An arginine stands out among the largely apolar side chains on one helical face of the target, the tryptophan-rich sensory protein from Chloroflexota.

Target sequence: MKWSSRVSYFLAGACFTNAVPHLIIAATGRRNLTPFGRDSSPGVNLLWSGINFASGYLLVRFADRHTGEDKANGKTWLVPYETGRFCWSLFGVLYAWFTSRSVGSEAKRSLP

The starting design was a 77-residue minibinder: MKEREREEERKRYKRQMLLQLVQLYEFLQSALTLFKVMDEADDGDDSSEEERESRERLVELFERALEEVEEELEELL

Modelled complex:
């Protein structure tokens, strides 16, 4: 498999992983951080989710086109793809954990 | 007035929990898929018994963790 295809599948995995939390936030009527604002509306979260999904789709299409008929044995593309999902979801867990600790630390300091 | 403030704090807490659980769900699902792909690529001839047993324990652990995360998500949704 070419390196360009590996990178594209990896990035697609990251994009699809990022799309899911923003979609769930939008569907539940909540607000969350996006590149468009710290406390973006459910509609803005839905838009960002859609952008990530479209980007992931296009990256998969690009990678498929570069891989050609090597995809015939079916599952070698899953390794870079799932690695991208794994790394991004791990980053998401760590970021949420650090954000939670920062908020908790500030709340503790400001309480009498 | 303090009742409203406590409700807003509960909403923020539930949002943070929801986001953490969603990310954990995706992490566990991806790890399980990678284990499955590795098992299918491994022809079994060169794997040690220790390596195989370790993978089986991790798969079991991740599957149980995934079930718990799914239950917690249902409560928040």
């Amino acid at each position: 498999m070419k390196w360009s295809s590996r990178v594209s599948y990896f990035l697609a995995g990251a994009c699809f992983t990022n799309a899911v939390p923003h979609l769930i936030i939008a569907a539940t009527g909540r607000r969350n951080l996006t590149p468009f604002g710290r406390d973006s509306s459910p509609g803005v979260n839905l838009l960002w989710s859609g952008i990530n999904f479209a980007s992931g789709y296009l990256l998969v299409r690009f990678a498929d086109r570069h891989t050609g008929e090597d995809k015939a044995n079916g599952k070698t593309w899953l390794v870079p793809y799932e690695t991208g999902r794994f790394c991004w979801s791990l980053f998401g867990v760590l970021y949420a954990w650090f954000t939670s600790r920062s908020v908790g630390s500030e709340a503790k300091r400001s309480l009498p | 007035m303090k009742e409203r403030e406590r409700e807003e704090e509960r909403k923020r807490y539930k949002r943070q929990m929801l986001l953490q659980l969603v990310q954990l769900y995706e992490f566990l699902q991806s790890a399980l898929t990678l284990f499955k792909v590795m098992d299918e690529a491994d022809d079994g001839d060169d794997s040690s018994e220790e390596e195989r047993e370790s993978r089986e324990r991790l798969v079991e652990l991740f599957e149980r963790a995934l079930e718990e995360v799914e239950e917690e998500l249902e409560e928040l949704l």

All structures and binding effects described here came from computation, not measurement. Mutations were always made in the binder, and each mutant was built from, and compared with, the best design so far.

## Mutant 1

The starting design had no reliable placement on the target, and so no assignable contacts. R15G, L18R, F27W and L77N yielded a binder predicted to grip less firmly. It too lacked a clear placement, leaving the decline unexplained.

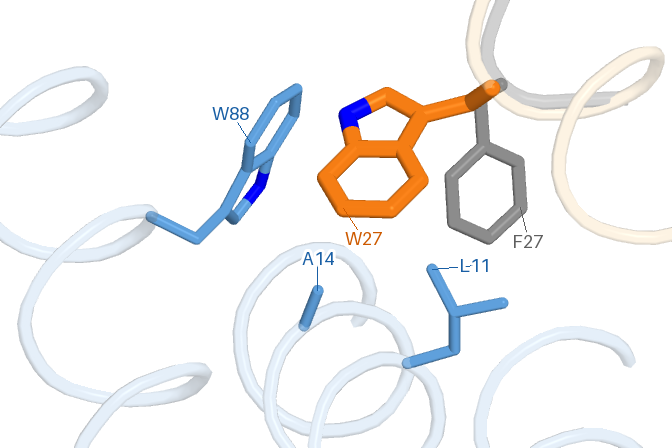
F27W near target L11, A14 and W88, with the old binder laid onto the new pose (old side chain gray, new orange, target residues blue). These views use one predicted model apiece and draw its polar contacts as dashes; only those that persist from model to model count as bonds in the text.

## Mutant 2

V22K replaced a small apolar side chain in the first helix with a long, charged one. The variant showed poorer predicted binding, with no dependable contacts to say why.

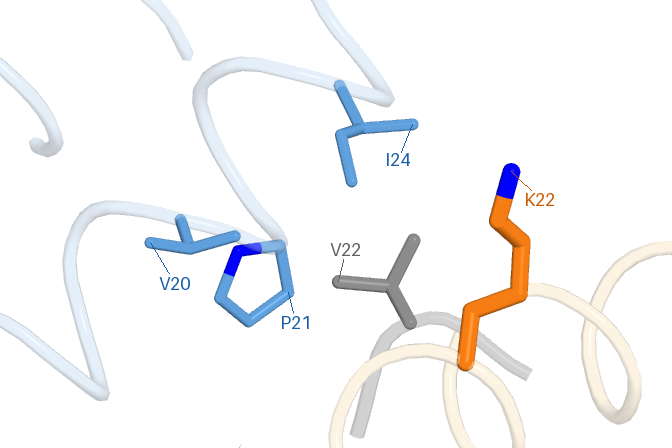
V22K beside target V20, P21 and I24.

## Mutant 3

R15E reversed a charge, and V22A trimmed the valine. The model suggested that the pair hindered recognition of the target. The binding position stayed uncertain.

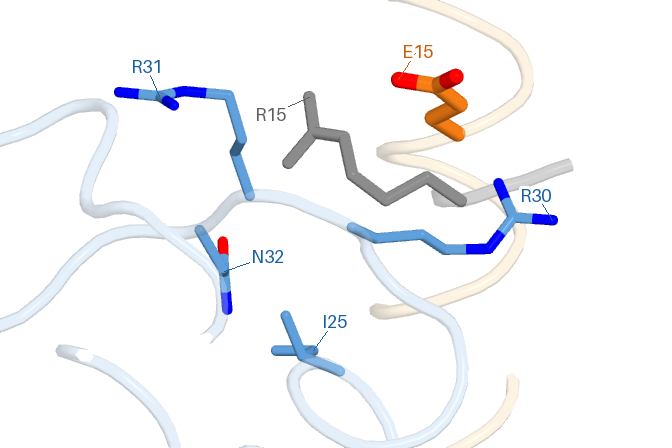
R15E near target I25, R30, R31 and N32.

## Mutant 4

E26Y and F27H put polar rings at adjacent positions. The modelled association seemed to deteriorate, again without a trustworthy structure to interpret.

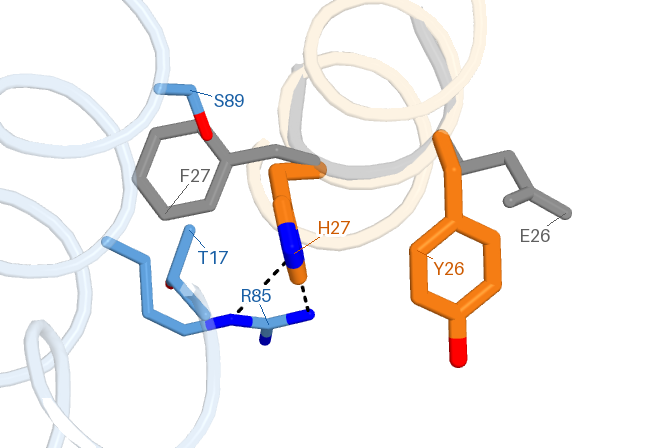
E26Y and F27H near target T17, R85 and S89, with the old binder laid onto the new pose.

## Mutant 5

Q20H, L24R, E26K and F27W made the first helix more positive. For predicted binding, the set was harmful. No clear interface emerged, and the starting design remained the best so far.

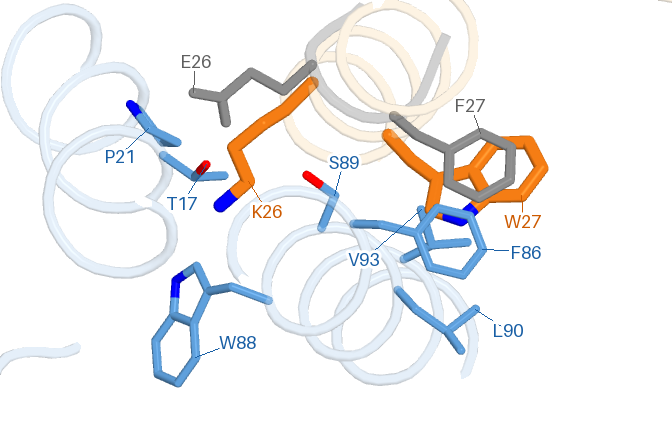
E26K and F27W near target T17, F86 and S89.

## Mutant 6

V22I enlarged the valine by one carbon, and E26Q exchanged an acid for its amide. The predicted hold on the target tightened greatly, and both mutations were carried forward.

The binder now had a defined position. Its I22 rested on target P21 and I24, while Q26 lay against target T17 and V20 and hydrogen-bonded to the T17 backbone and to the target arginine R85. Isoleucine probably filled the apolar patch better, and glutamine can donate a hydrogen bond as well as accept one, which charged glutamate cannot. Neither mutation was tested alone, so the credit belonged to the pair.

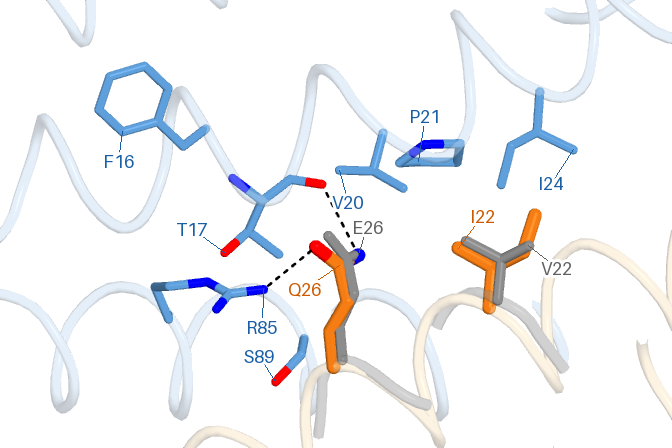
E26Q and V22I among target T17, V20, P21, I24 and R85.

## Mutant 7

E9Q, L19Q, L24A and Q26L came next. E9 had no lasting contact, L19 met target I25, L24 grazed target V93, and Q26 bridged target T17 and R85. The resulting binder was predicted to grip far less firmly, and its placement became uncertain. Leucine could not reproduce the glutamine's hydrogen bonds, a likely cause, though a polar residue at position 19 may also have hurt.

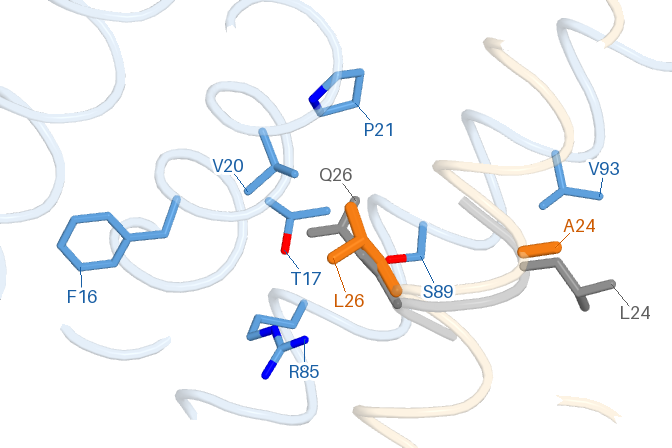
Q26L and L24A near target T17, R85 and V93.

## Mutant 8

S30A removed a hydroxyl beside target R85 and F86, and D46G altered a loop outside the interface. The variant showed essentially unchanged computed binding and was not kept. A30 retained both contacts, suggesting that the hydroxyl was dispensable. Elsewhere, the backbone of binder L76 gained a hydrogen bond to target R30, while binder R15 lost its packing against target I25 and R30.

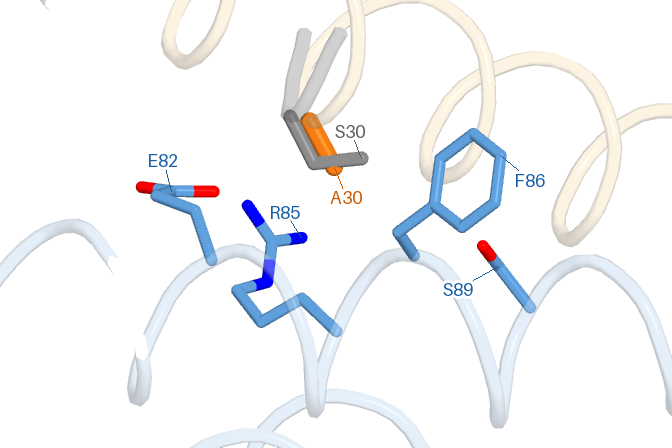
S30A beside target E82, R85, F86 and S89.

## Mutant 9

K14Q, Q16N, Q23N and F27L each reduced a side chain. K14 had no stable partner, Q16 touched target T99 and S100, and Q23 touched target G92 and V93. F27 lay on target F86 and L90, its backbone hydrogen-bonded to target S89. The model suggested that the set enhanced recognition, and it became the best design so far.

N23 kept the same partners, L27 packed against target F86, S89 and L90 without the hydrogen bond, N16 only brushed the target, and Q14 stayed free. Binder R15 and L34 gained contacts with target N32 and V79, respectively, while binder L18 left target I24. Smaller side chains may have let the helix settle better, but no single mutation could be credited.

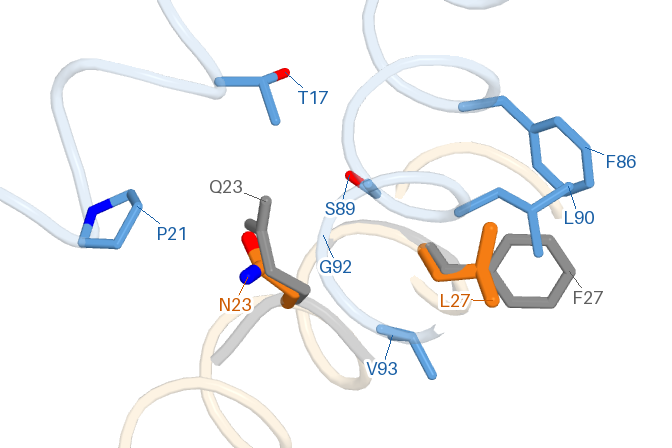
Q23N and F27L near target F86, S89, L90, G92 and V93.

## Mutant 10

S30A, beside target R85 and F86, was now paired with L76V, whose leucine skimmed target R30. The modelled association seemed to hold, and neither mutation was retained. Both positions kept their contacts, again implying that alanine could stand in for serine.

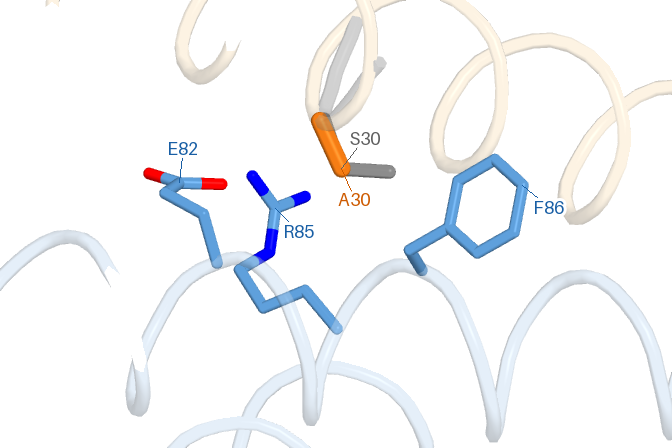
S30A beside target E82, R85 and F86.

## Mutant 11

L24W enlarged a residue that grazed target V93, and S30Q lengthened one against target R85 and F86. For predicted binding, the pair was very harmful, leaving no reliable placement. Either larger side chain might have crowded the interface.

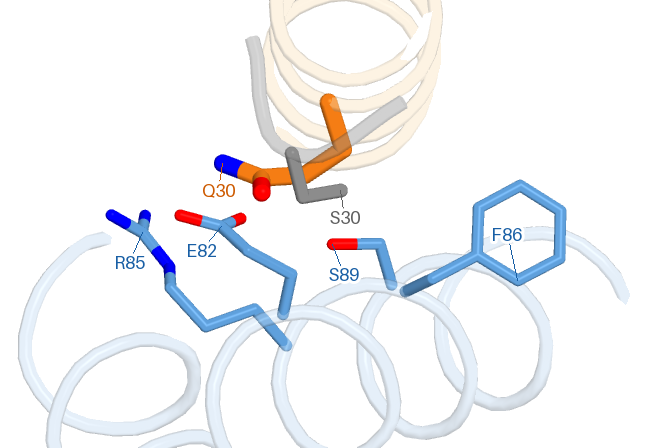
S30Q near target E82, R85, F86 and S89.

## Mutant 12

N16P, L18S, A31L and L77F were combined. L18 had contacted target R30, and A31 target F86; N16 had lightly touched target A96, T99 and S100, and L77 target I24 and T28. The predicted hold loosened sharply, and the interface became undefined. Proline may have distorted the helix, or leucine may have been too large at position 31.

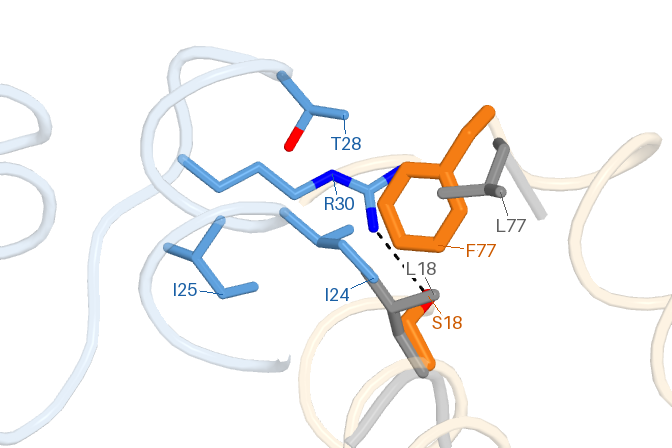
L77F and L18S near target I24, I25, T28 and R30.

## Mutant 13

Q26R replaced the bridge between target T17 and R85, and S30G removed the side chain against target R85 and F86. They yielded a binder expected to grip far less firmly, with no settled position. The new arginine was plausibly repelled by target R85, and glycine may have weakened the helix.

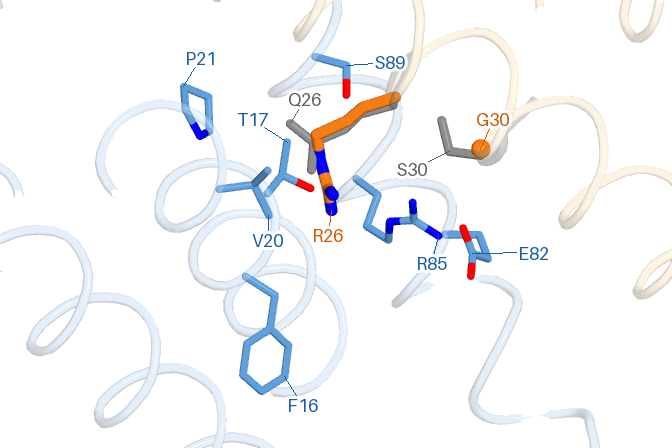
Q26R and S30G near target T17, V20, E82 and R85.

## Mutant 14

Q20F alone replaced a glutamine that touched target A96. The variant showed better predicted binding and became the best design so far. F20 kept that contact and added target V93 and W97. The gain probably came from covering this hydrophobic patch with an aromatic ring instead of a polar amide.

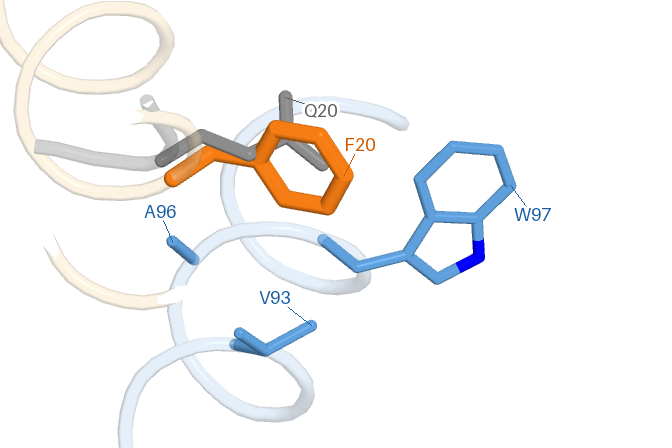
Q20F beside target V93, A96 and W97.

## Mutant 15

R15T and L27R joined S30A and D46G. R15 had lain against target I25, R30 and N32, hydrogen-bonded to the target R31 backbone and formed a salt bridge with target D39. L27 had covered target F86, S89 and L90, S30 had met target R85 and F86, and D46 had been free.

The model suggested that the set severely hindered recognition, and no clear placement survived. Since S30A and D46G had been tolerated earlier, suspicion fell on the loss of R15 or on the charge introduced at position 27.

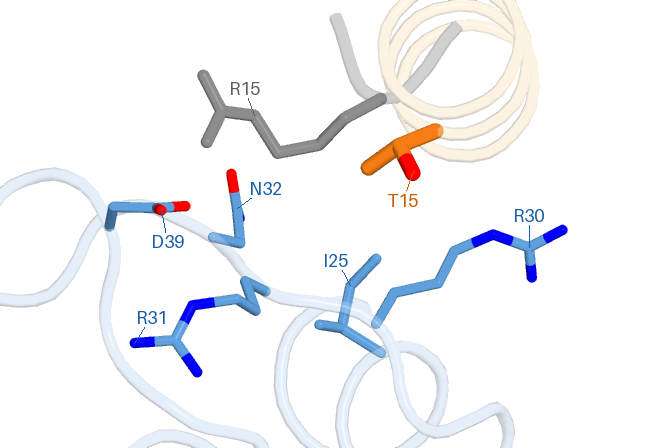
R15T near target I25, R30, R31, N32 and D39.

## Mutant 16

E9F, F20W, I22E and L27Q changed one noncontacting residue and three apolar contacts: F20 on target V93, A96 and W97, I22 on target P21 and I24, and L27 on target F86, S89 and L90. The modelled association seemed to deteriorate greatly.

The binder adopted a different pose. F9 reached target V103 and G104, W20 moved to target P21, G92 and V93, Q27 hydrogen-bonded to target T17 and S89, and E22 had no lasting partner. The new contacts apparently could not repay the loss of the original hydrophobic packing.

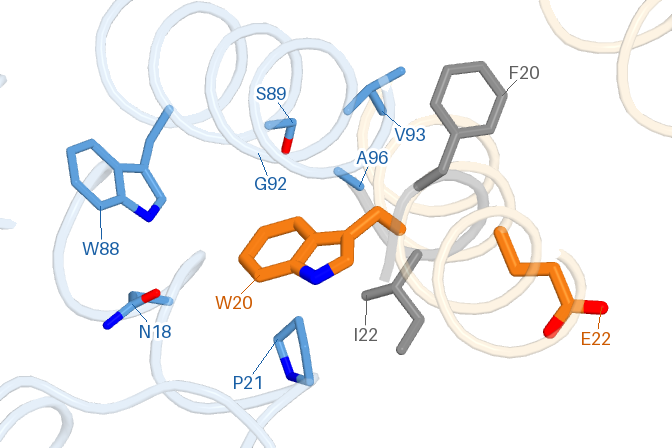
F20W and I22E near target P21, G92, V93 and A96.

## Mutant 17

R15T alone replaced the arginine that engaged target I25, R30, R31, N32 and D39. For predicted binding, it was largely inconsequential, and R15 was retained. T15 touched only target R30, so the lost salt bridge and hydrogen bond seemed worth little, perhaps because water competes for such groups. This left L27R as the likeliest cause of the decline in mutant 15.

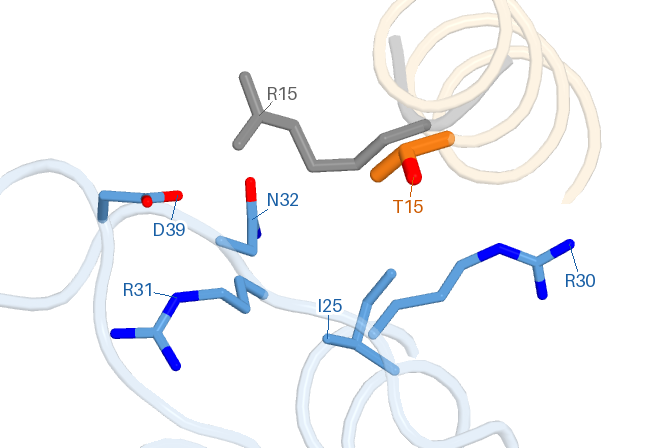
R15T beside target I25, R30, R31, N32 and D39.

## Mutant 18

L18D and S30D introduced acids where L18 had touched target R30, and S30 target R85 and F86. The predicted hold loosened drastically, and the binder's position became unclear. Nearby arginines did not guarantee a gain, possibly because stripping water from short carboxylates cost more than charge pairing returned. Aspartate also suits helices poorly.

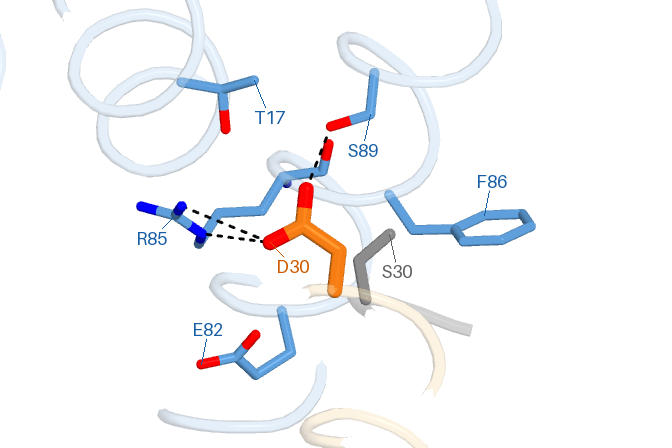
S30D near target E82, R85 and F86.

## Mutant 19

R15W, L19W, F20L and L27R altered the residues that met, respectively, the target loop around R30, target I25, the target W97 patch and the target F86 patch. They yielded a binder predicted to grip far less firmly, without a dependable placement. As in mutant 15, arginine at position 27 was suspect, although the bulky tryptophans or the loss of the F20 ring could have contributed.

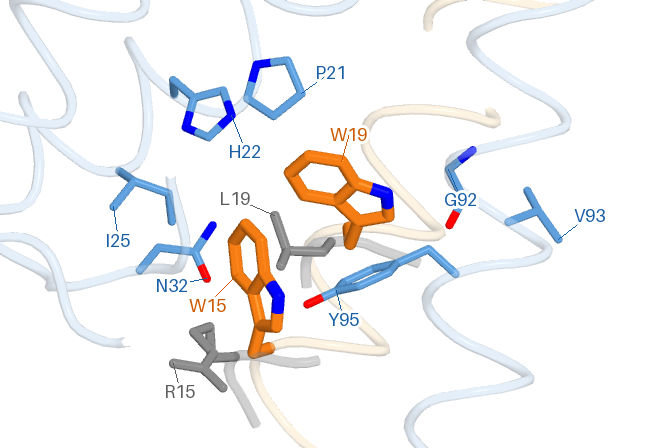
L19W and R15W near target P21, H22, I25 and N32.

## What the target favored

The best design overall was mutant 14, carrying K14Q, Q16N, Q20F, V22I, Q23N, E26Q and F27L. It was predicted to bind far better than the start, through a confidently modelled interface.

Final sequence: MKEREREEERKRYQRNMLLFLINLYQLLQSALTLFKVMDEADDGDDSSEEERESRERLVELFERALEEVEEELEELL

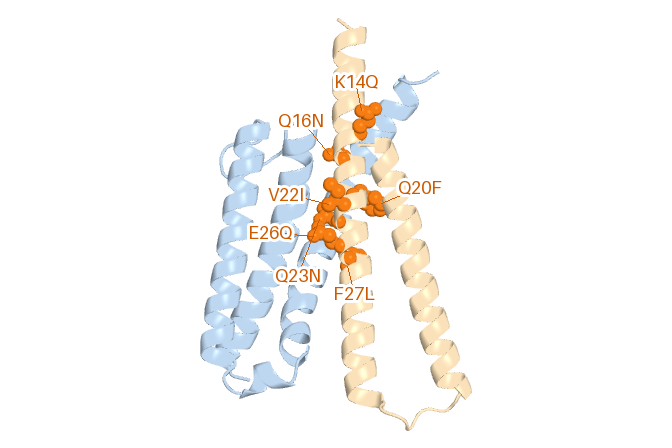
The final complex, with the target pale blue, the binder pale orange and side chains that differ from the start as orange spheres.

The predictions favored an interface carried by the binder's first helix, with hydrophobic side chains at three positions: phenylalanine at 20 against target V93, A96 and W97, isoleucine at 22 against target P21 and I24, and leucine at 27 against target F86 and L90. Only the benefit of F20 was isolated. Among these, they favored a neutral glutamine at 26, linking the target T17 backbone to target R85, and a small serine or alanine at 30.

Binder L18, L19, N23, A31, T33, L34 and V37 extended the packing, and binder E40 paired with target K75, though their individual worth was untested. Position 15 accepted threonine despite the arginine's many contacts.

The changes to avoid, inferred mostly from combined mutations, were charge at 22 or 27, loss of the amide at 26, a long or acidic side chain at 30, and proline or glycine within the binding helix.